# Fitting a minibinder to the strands of a LytTR domain

How does a helical protein grip a set of strands where aromatic and aliphatic side chains lie among charged and polar ones? It has to cover the greasy groups while leaving their neighbors with suitable partners or access to water. That is the problem posed by this HTH LytTR-type domain-containing protein from Spirosomataceae.

Target sequence: MDLLTLTARIQLPSSEVVYCESSRNYTFIHLRCGKRILLSKTLGCIALGLPKGSFIRLSRSHIVNLNYLNSIVERDENYYARIAGGTRLPISRRRLKYVTSQC

Starting minibinder, 85 residues: HINFKKMSKEEVKELFKFMMKNAKEIFELVKKDPEVKEILAKLLIHILGGYEEESMEDALDDAINPKAFEEFLKVALEQWEKENQ

Predicted starting complex, target first:
């Protein structure tokens, strides 16, 4: 029962969130239904509200829900979290060891 | 009432370029008139796809000045371009 409050009007279970993606001063929240929510909050601000046991920071630009993380793949010396549906999210070099340990 | 046509990739880019060029005027209209905000939110959802209407309206409300509004448009277009190429 991890209910997230994303805006004054938007509350949803954390299980509905697949991953978060930063762009400039905005964060996209990607939902399991395929829709996305655009928030005028930084990824760091969003991270403070996420349940720590379920979400992991991949880079300055991405956070993933571990329940949707399928594998970690390597391409041209870069590493990516591959999630349900085939999307690949970049993993920063400094976070790779920690991210791998959580799999 | 409003029946938005399907737009080509080039038409989407030109529309966003127009909106960014006129961001101050559009921002002022959105802030003055809730109907303009609602229409713009619906237009953006139609063009970009995959957004909740209330989330789009909240994002428009969160733009506190024309520069923030222009940045919002740029972020939305960049995401669309990534997803469509």
């Amino acid at each position: 029962m991890d209910l997230l409050t994303l805006t004054a009007r938007i509350q949803l279970p954390s299980s509905e969130v697949v991953y978060c993606e930063s762009s400039r001063n905005y964060t996209f929240i990607h939902l399991r239904c395929g829709k996305r929510i655009l928030l005028s909050k930084t990824l760091g601000c969003i991270a403070l509200g996420l349940p720590k046991g379920s979400f992991i920071r991949l880079s300055r630009s991405h956070i993933v829900n571990l329940n949707y993380l399928n594998s970690i793949v390597e391409r041209d010396e870069n590493y990516y979290a591959r999630i349900a549906g085939g999307t690949r999210l970049p993993i920063s070099r400094r976070r790779l060891k920690y991210v791998t340990s959580q799999c | 009432h409003i029946n938005f046509k399907k737009m080509s990739k080039e038409e989407v880019k030109e529309l966003f370029k127009f909106m960014m060029k006129n961001a101050k005027e559009i921002f002022e209209l959105v802030k003055k008139d809730p109907e303009v905000k609602e229409i713009l939110a619906k237009l953006l959802i139609h063009i970009l796809g995959g957004y909740e209407e209330e989330s789009m309206e909240d994002a428009l409300d969160d733009a506190i000045n024309p520069k923030a509004f222009e940045e919002f448009l740029k972020v939305a277009l960049e995401q669309w371009e990534k997803e469509n190429q």

Every structure and binding outcome here is computed, and none is measured. Each mutant is made from the best design so far, called the template, and compared with it. All edits are to the binder, which starts without a reliable pose on the target.

## The binder's helices

What happens with L48K+E54Q, which adds a positive charge to helix 2 and removes a negative one from helix 3?

Prediction: binding is about the same. Neither design docks convincingly, so there are no trustworthy contacts to compare, and the template stays.

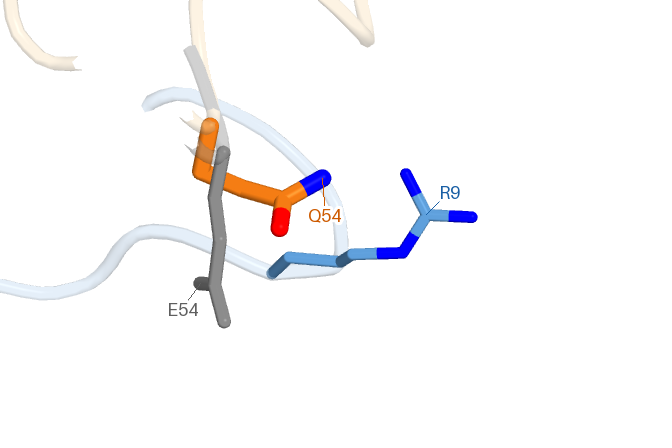
E54Q near target Arg9, with the old side chain gray, the new one orange and target residues blue. Dashes in these pictures mark polar contacts in a single prediction; the text counts only contacts that most of the models share.

What about E52Q+Q79L, which neutralizes the loop between helices 2 and 3 at one position and puts a hydrophobic side chain on helix 4?

Prediction: no appreciable change. The placement remains uncertain, so the pair says little about either position and is set aside.

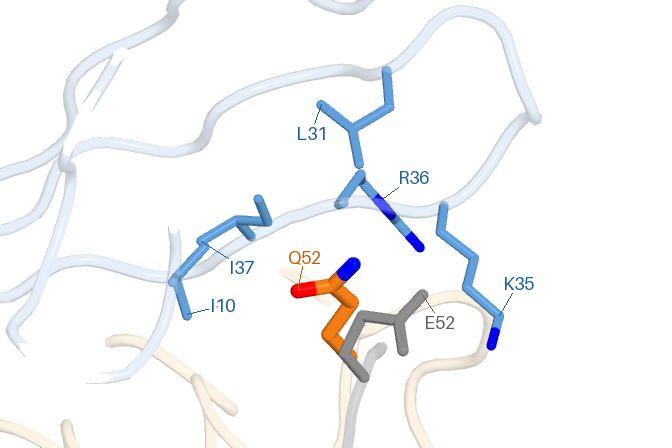
E52Q with target Ile10, Leu31, Lys35, Arg36 and Ile37.

How does helix 4 respond to K74R+E83T, an exchange of basic residues plus the removal of an acid?

Prediction: this mutant is predicted to bind more weakly and is dropped. With no reliable pose before or after, contacts cannot explain the loss, and neither edit can be singled out.

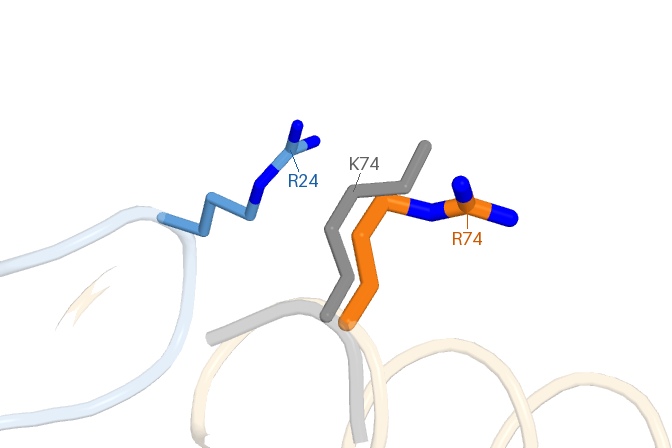
K74R beside target Arg24.

What does E35K, a charge reversal on helix 2, do?

Prediction: expected affinity is essentially unchanged. There is still no dependable pose, and the starting design remains the template.

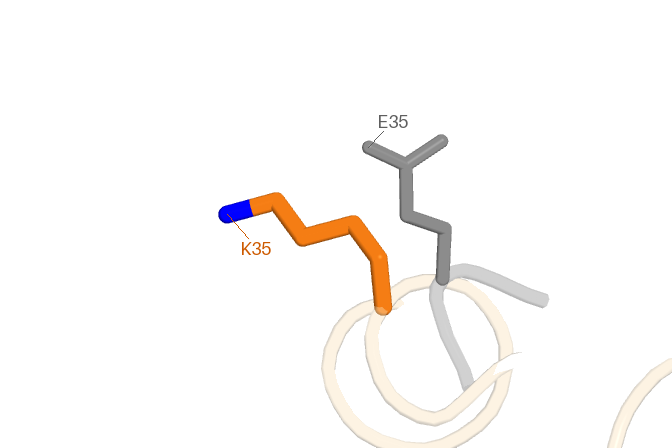
E35K, with no target residue close enough to be drawn.

What follows from A59V+V75A, which enlarges a small hydrophobic residue on helix 3 and shrinks one on helix 4?

Prediction: a clear predicted gain, and this mutant becomes the template. A credible pose now appears, with binder Val59 resting on target Tyr26, Leu38 and Leu39, and binder Ala75 against target Arg24 and Tyr26. Valine plausibly fills out a hydrophobic contact while alanine lets helix 4 approach closely. Because the edits arrive together, neither earns the credit alone.

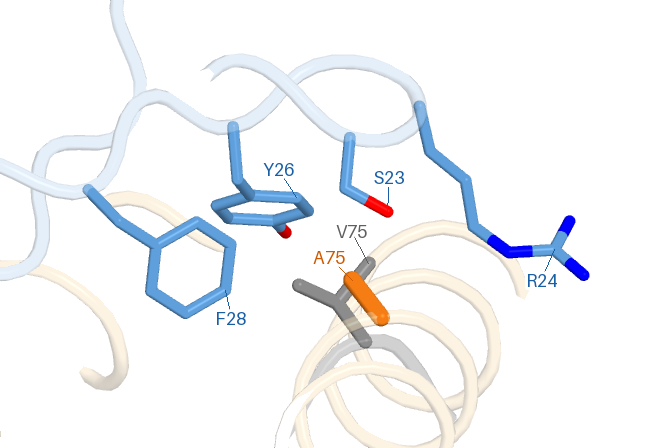
V75A with target Ser23, Arg24, Tyr26 and Phe28.

## The loop and helix 3 along the target's strand

What happens when Y51I replaces an aromatic ring in the loop with a branched aliphatic group?

Prediction: the mutant is predicted to bind much more tightly and takes over as the template. Binder Tyr51 lies against target Phe28, Arg36 and Leu38, whereas Ile51 touches just Phe28 and Arg36.

Other contacts shift too. The backbone of binder Leu48 gains a hydrogen bond to target Arg36, binder Gln79 gains one to target Ser23, and binder Glu83 comes near the like charge of target Glu21. The binder gives up a salt bridge from Glu57 to target Arg9, a hydrogen bond from its Ala68 backbone to target Tyr26, and the contact of Lys74 with target Arg24. One reading is that the smaller side chain lets the whole binder settle into a better fit.

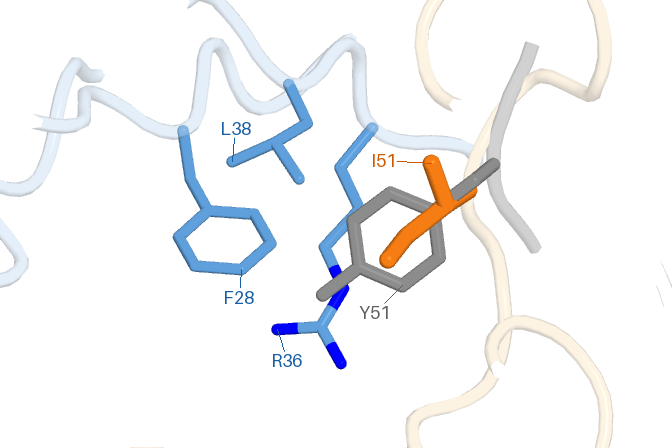
Y51I with target Phe28, Arg36 and Leu38.

What comes of G50S, which gives the neighboring loop glycine a side chain?

Prediction: the edit is computed to be neutral and is not kept. Glycine and serine make the same backbone-to-backbone hydrogen bond with target Arg36. A small side chain apparently fits here without adding anything useful.

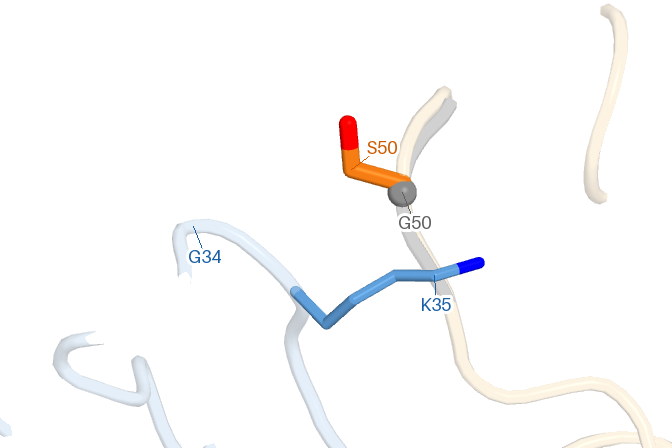
G50S near target Gly34 and Lys35.

How does S55D fare, putting a carboxylate in place of a hydroxyl on helix 3?

Prediction: a large predicted loss, so the template stands. Binder Ser55 sits against target Ile37 and hydrogen-bonds to the backbone of target Leu38. With aspartate, the binder no longer docks reliably. A charge is costly to strip of water beside a hydrophobic residue, and aspartate normally cannot donate a hydrogen bond. Either could account for the result.

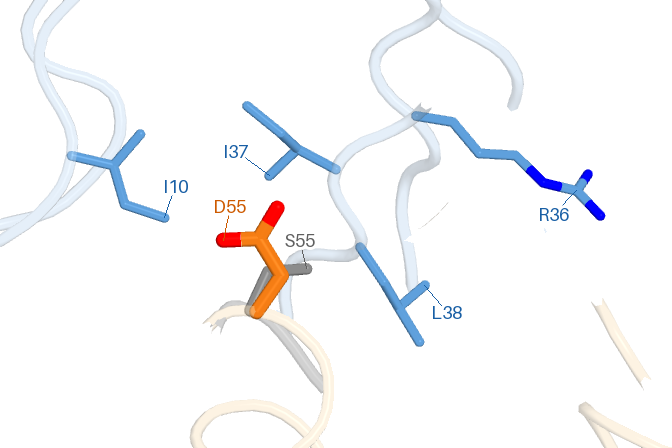
S55D laid onto the earlier design's pose, with target Ile10, Arg36, Ile37 and Leu38.

What is the effect of E52L, which turns an acidic loop residue hydrophobic?

Prediction: it is expected to reduce affinity sharply and is discarded. Binder Glu52 makes a backbone-to-backbone hydrogen bond with target Arg36. The mutant adopts a different pose, with Leu52 against target Ala47. Leucine could make the same backbone bond, so that contact does not explain the loss. Perhaps the acid helps favor the original placement near the strand's basic residues.

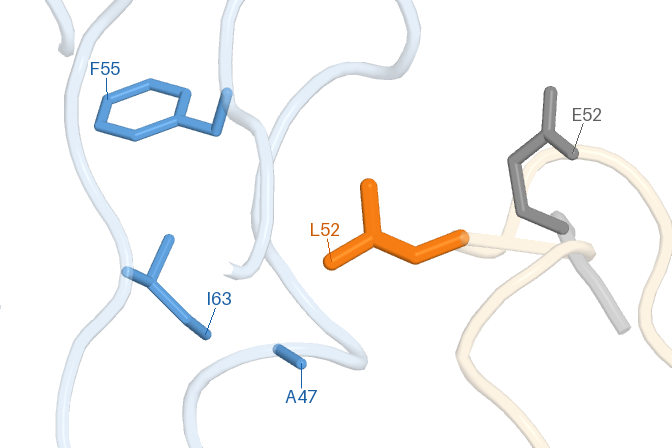
E52L with the old binder laid onto the new pose, showing target Ala47, Phe55 and Ile63.

## Helix 4 and the loop around target Glu21 and Arg36

What does Q79E do, changing an amide on helix 4 to an acid of nearly the same shape?

Prediction: the edit is computed to be strongly unfavorable, and glutamine stays. Binder Gln79 hydrogen-bonds to target Glu21 and Ser23 while lying on target Phe28. Glu79 keeps the ring contact and forms a salt bridge with target Arg36, but it loses those hydrogen bonds and puts a negative charge beside Glu21. Binder Glu83 is no longer close to Glu21, yet neither that relief nor the new bridge compensates. The likely lesson is that the target's acid wants a hydrogen-bond donor here.

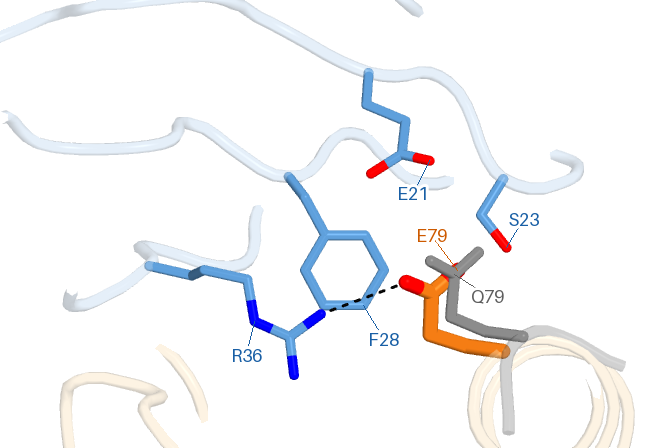
Q79E with target Glu21, Ser23, Phe28 and Arg36.

Back in the loop, what about E52D, which keeps the charge and shortens the side chain by one carbon?

Prediction: this mutant is predicted to bind far more weakly and is not retained. The backbone bond from binder Glu52 to target Arg36 gives way to an uncertain pose. Since both aspartate and leucine do badly, neither negative charge nor bulk alone seems sufficient. Glutamate's reach or its backbone preferences may matter, though the contacts do not settle this.

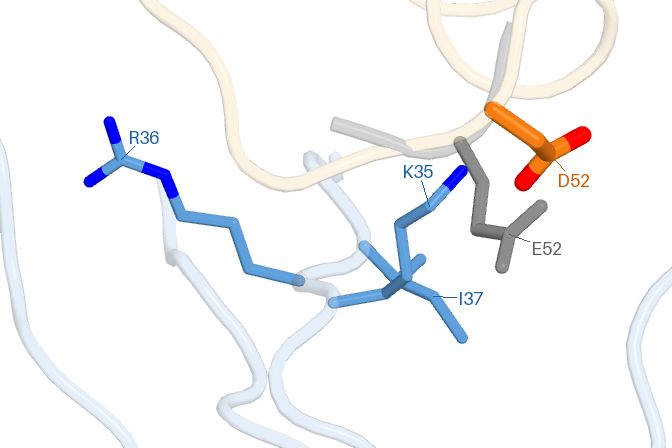
E52D laid onto the earlier design's pose, with target Lys35, Arg36 and Ile37.

How does E83F turn out, with an aromatic ring replacing an acid near the end of helix 4?

Prediction: a plain predicted loss, leaving the template as it is. Binder Glu83 sits near the like charge of target Glu21 but also forms a salt bridge with target Arg36. Phe83 only grazes target His30 and Arg36. Elsewhere, binder Gln79 loses its bond to target Ser23, binder Ala75 meets that serine, and binder Lys74 presses against the similarly charged target Arg24. The salt bridge seems worth more than a ring with little to cover.

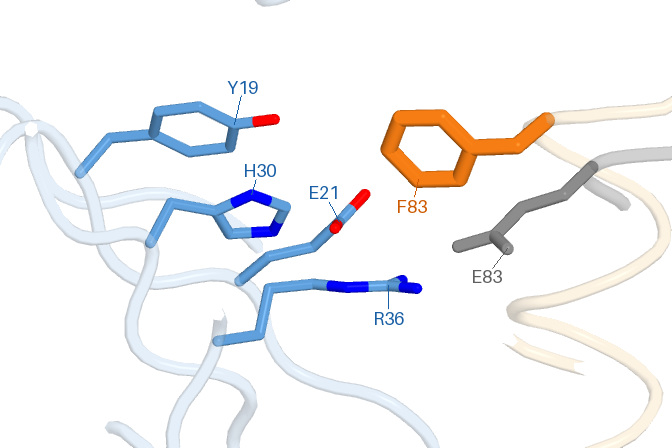
E83F with target Tyr19, Glu21, His30 and Arg36.

And K82W, which exchanges the adjacent lysine for a large indole?

Prediction: binding is computed to be about level, and the edit is not carried forward. The salt bridge from binder Lys82 to target Glu21 becomes a hydrogen bond from Trp82, which also lies on target Pro90. Binder Lys74 gains contact with target Arg24, and binder Ala75 gains both contact and a backbone hydrogen bond with target Ser23, while binder Gln79 loses its bond to that serine. These exchanges appear to cancel.

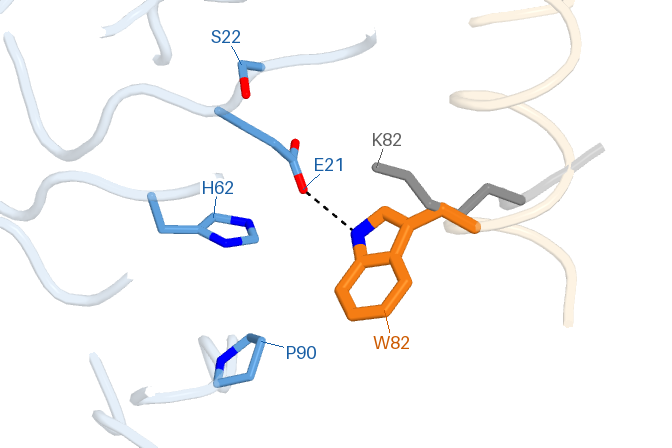
K82W with target Glu21, Ser22, His62 and Pro90.

## Helices 3 and 4 around target Leu38

What happens with S55N, which places an amide at the helix 3 serine?

Prediction: it is expected to enhance affinity, and the mutant becomes the template. Like serine, binder Asn55 touches target Ile37 and hydrogen-bonds to the backbone of target Leu38. The differences lie around it. Binder Glu52 trades its backbone bond with target Arg36 for a salt bridge with target Lys35, and binder Ile51 moves from target Phe28 to Leu38. Binder Lys74 meets target Arg24, while binder Val59 leaves target Leu39.

The longer side chain may reseat the loop slightly. Asparagine and aspartate are nearly the same size, so their opposite outcomes suggest that this position needs a neutral group able to donate a hydrogen bond.

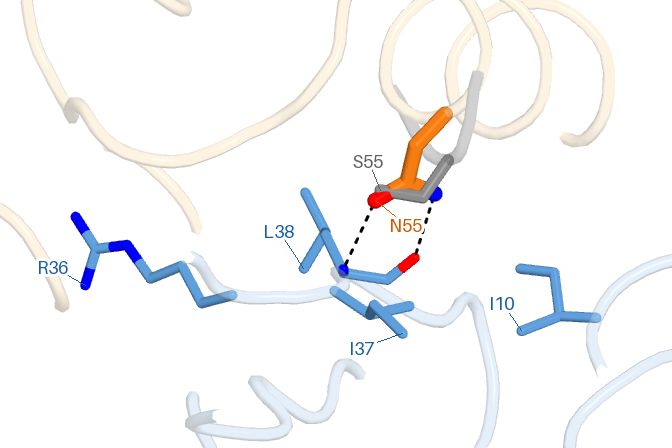
S55N with target Ile10, Arg36, Ile37 and Leu38.

What results from F72N, which swaps a ring on helix 4 for a small amide?

Prediction: a steep predicted loss, so phenylalanine stays. Binder Phe72 covers target Tyr26 and Leu38, and with asparagine no reliable pose remains. A short polar group is probably a poor cover for this hydrophobic patch.

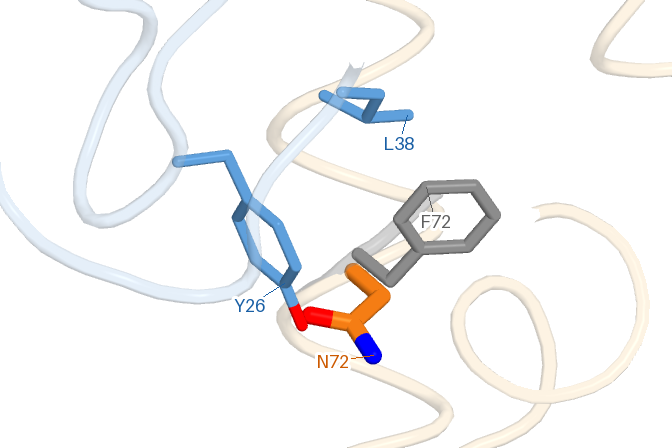
F72N laid onto the earlier design's pose, with target Tyr26 and Leu38.

What about V59M+Q79R, which lengthens one side chain on helix 3 and one on helix 4, making the latter positive?

Prediction: the pair is computed to be highly unfavorable and is dropped. In the template, binder Val59 contacts target Tyr26 and Leu38, while binder Gln79 bonds to target Glu21 and lies on Phe28. The mutant sits differently, with Met59 on target Gly44, Ala47 and Leu48, and Arg79 on target Leu48 near the like charge of target Lys52. The longer side chains may not fit the original site, but either edit or both could be responsible.

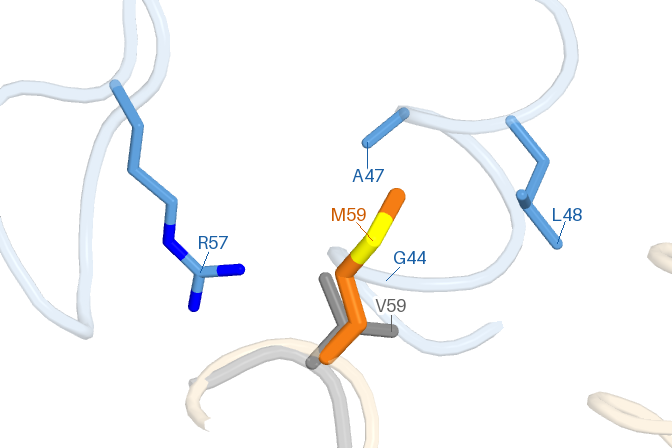
V59M with the old binder laid onto the new pose, showing target Gly44, Ala47, Leu48 and Arg57.

## The interface as a whole

The best design carries Y51I+S55N+A59V+V75A. It has a confidently modelled interface and is predicted to bind much more tightly than the start.

Final sequence: HINFKKMSKEEVKELFKFMMKNAKEIFELVKKDPEVKEILAKLLIHILGGIEEENMEDVLDDAINPKAFEEFLKAALEQWEKENQ

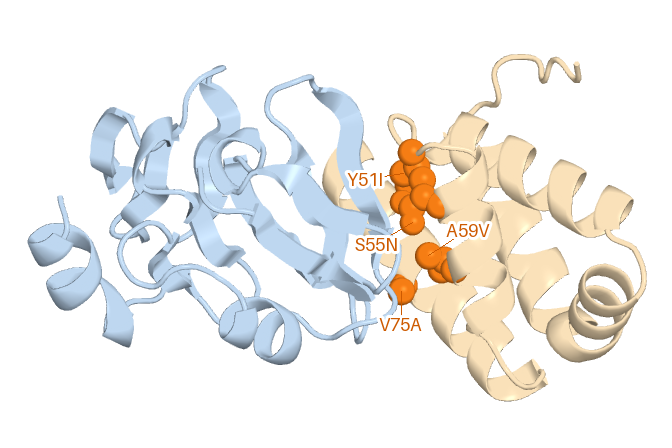
The whole final complex, with the target pale blue, the binder pale orange and side chains that differ from the start shown as orange spheres.

What does this target want from a binder? The predictions favor hydrophobic cover over target Tyr26 and Leu38, supplied by binder Phe72 and Val59, with Ile51 and Met56 on the leucine and a small Ala75 by the tyrosine. Along the target's strand, they favor the backbone of binder residues 48 to 50 bonding to target Arg36, and a neutral donor at binder position 55, preferably asparagine, meeting the Leu38 backbone. Binder Gln79 suits the space between target Glu21 and Phe28.

Around this center, binder Glu52 and Glu83 pair with target Lys35 and Arg36, and binder position 82 serves target Glu21 about equally well as lysine or tryptophan. Binder Asp58 and Glu71 also pair with target Arg9 and Arg24, though no mutant tests them.

The predictions argue against an acid at binder position 55 or 79, a small polar residue at 72, tyrosine at 51, phenylalanine at 83, leucine or aspartate at 52, and the combination of Met59 with Arg79.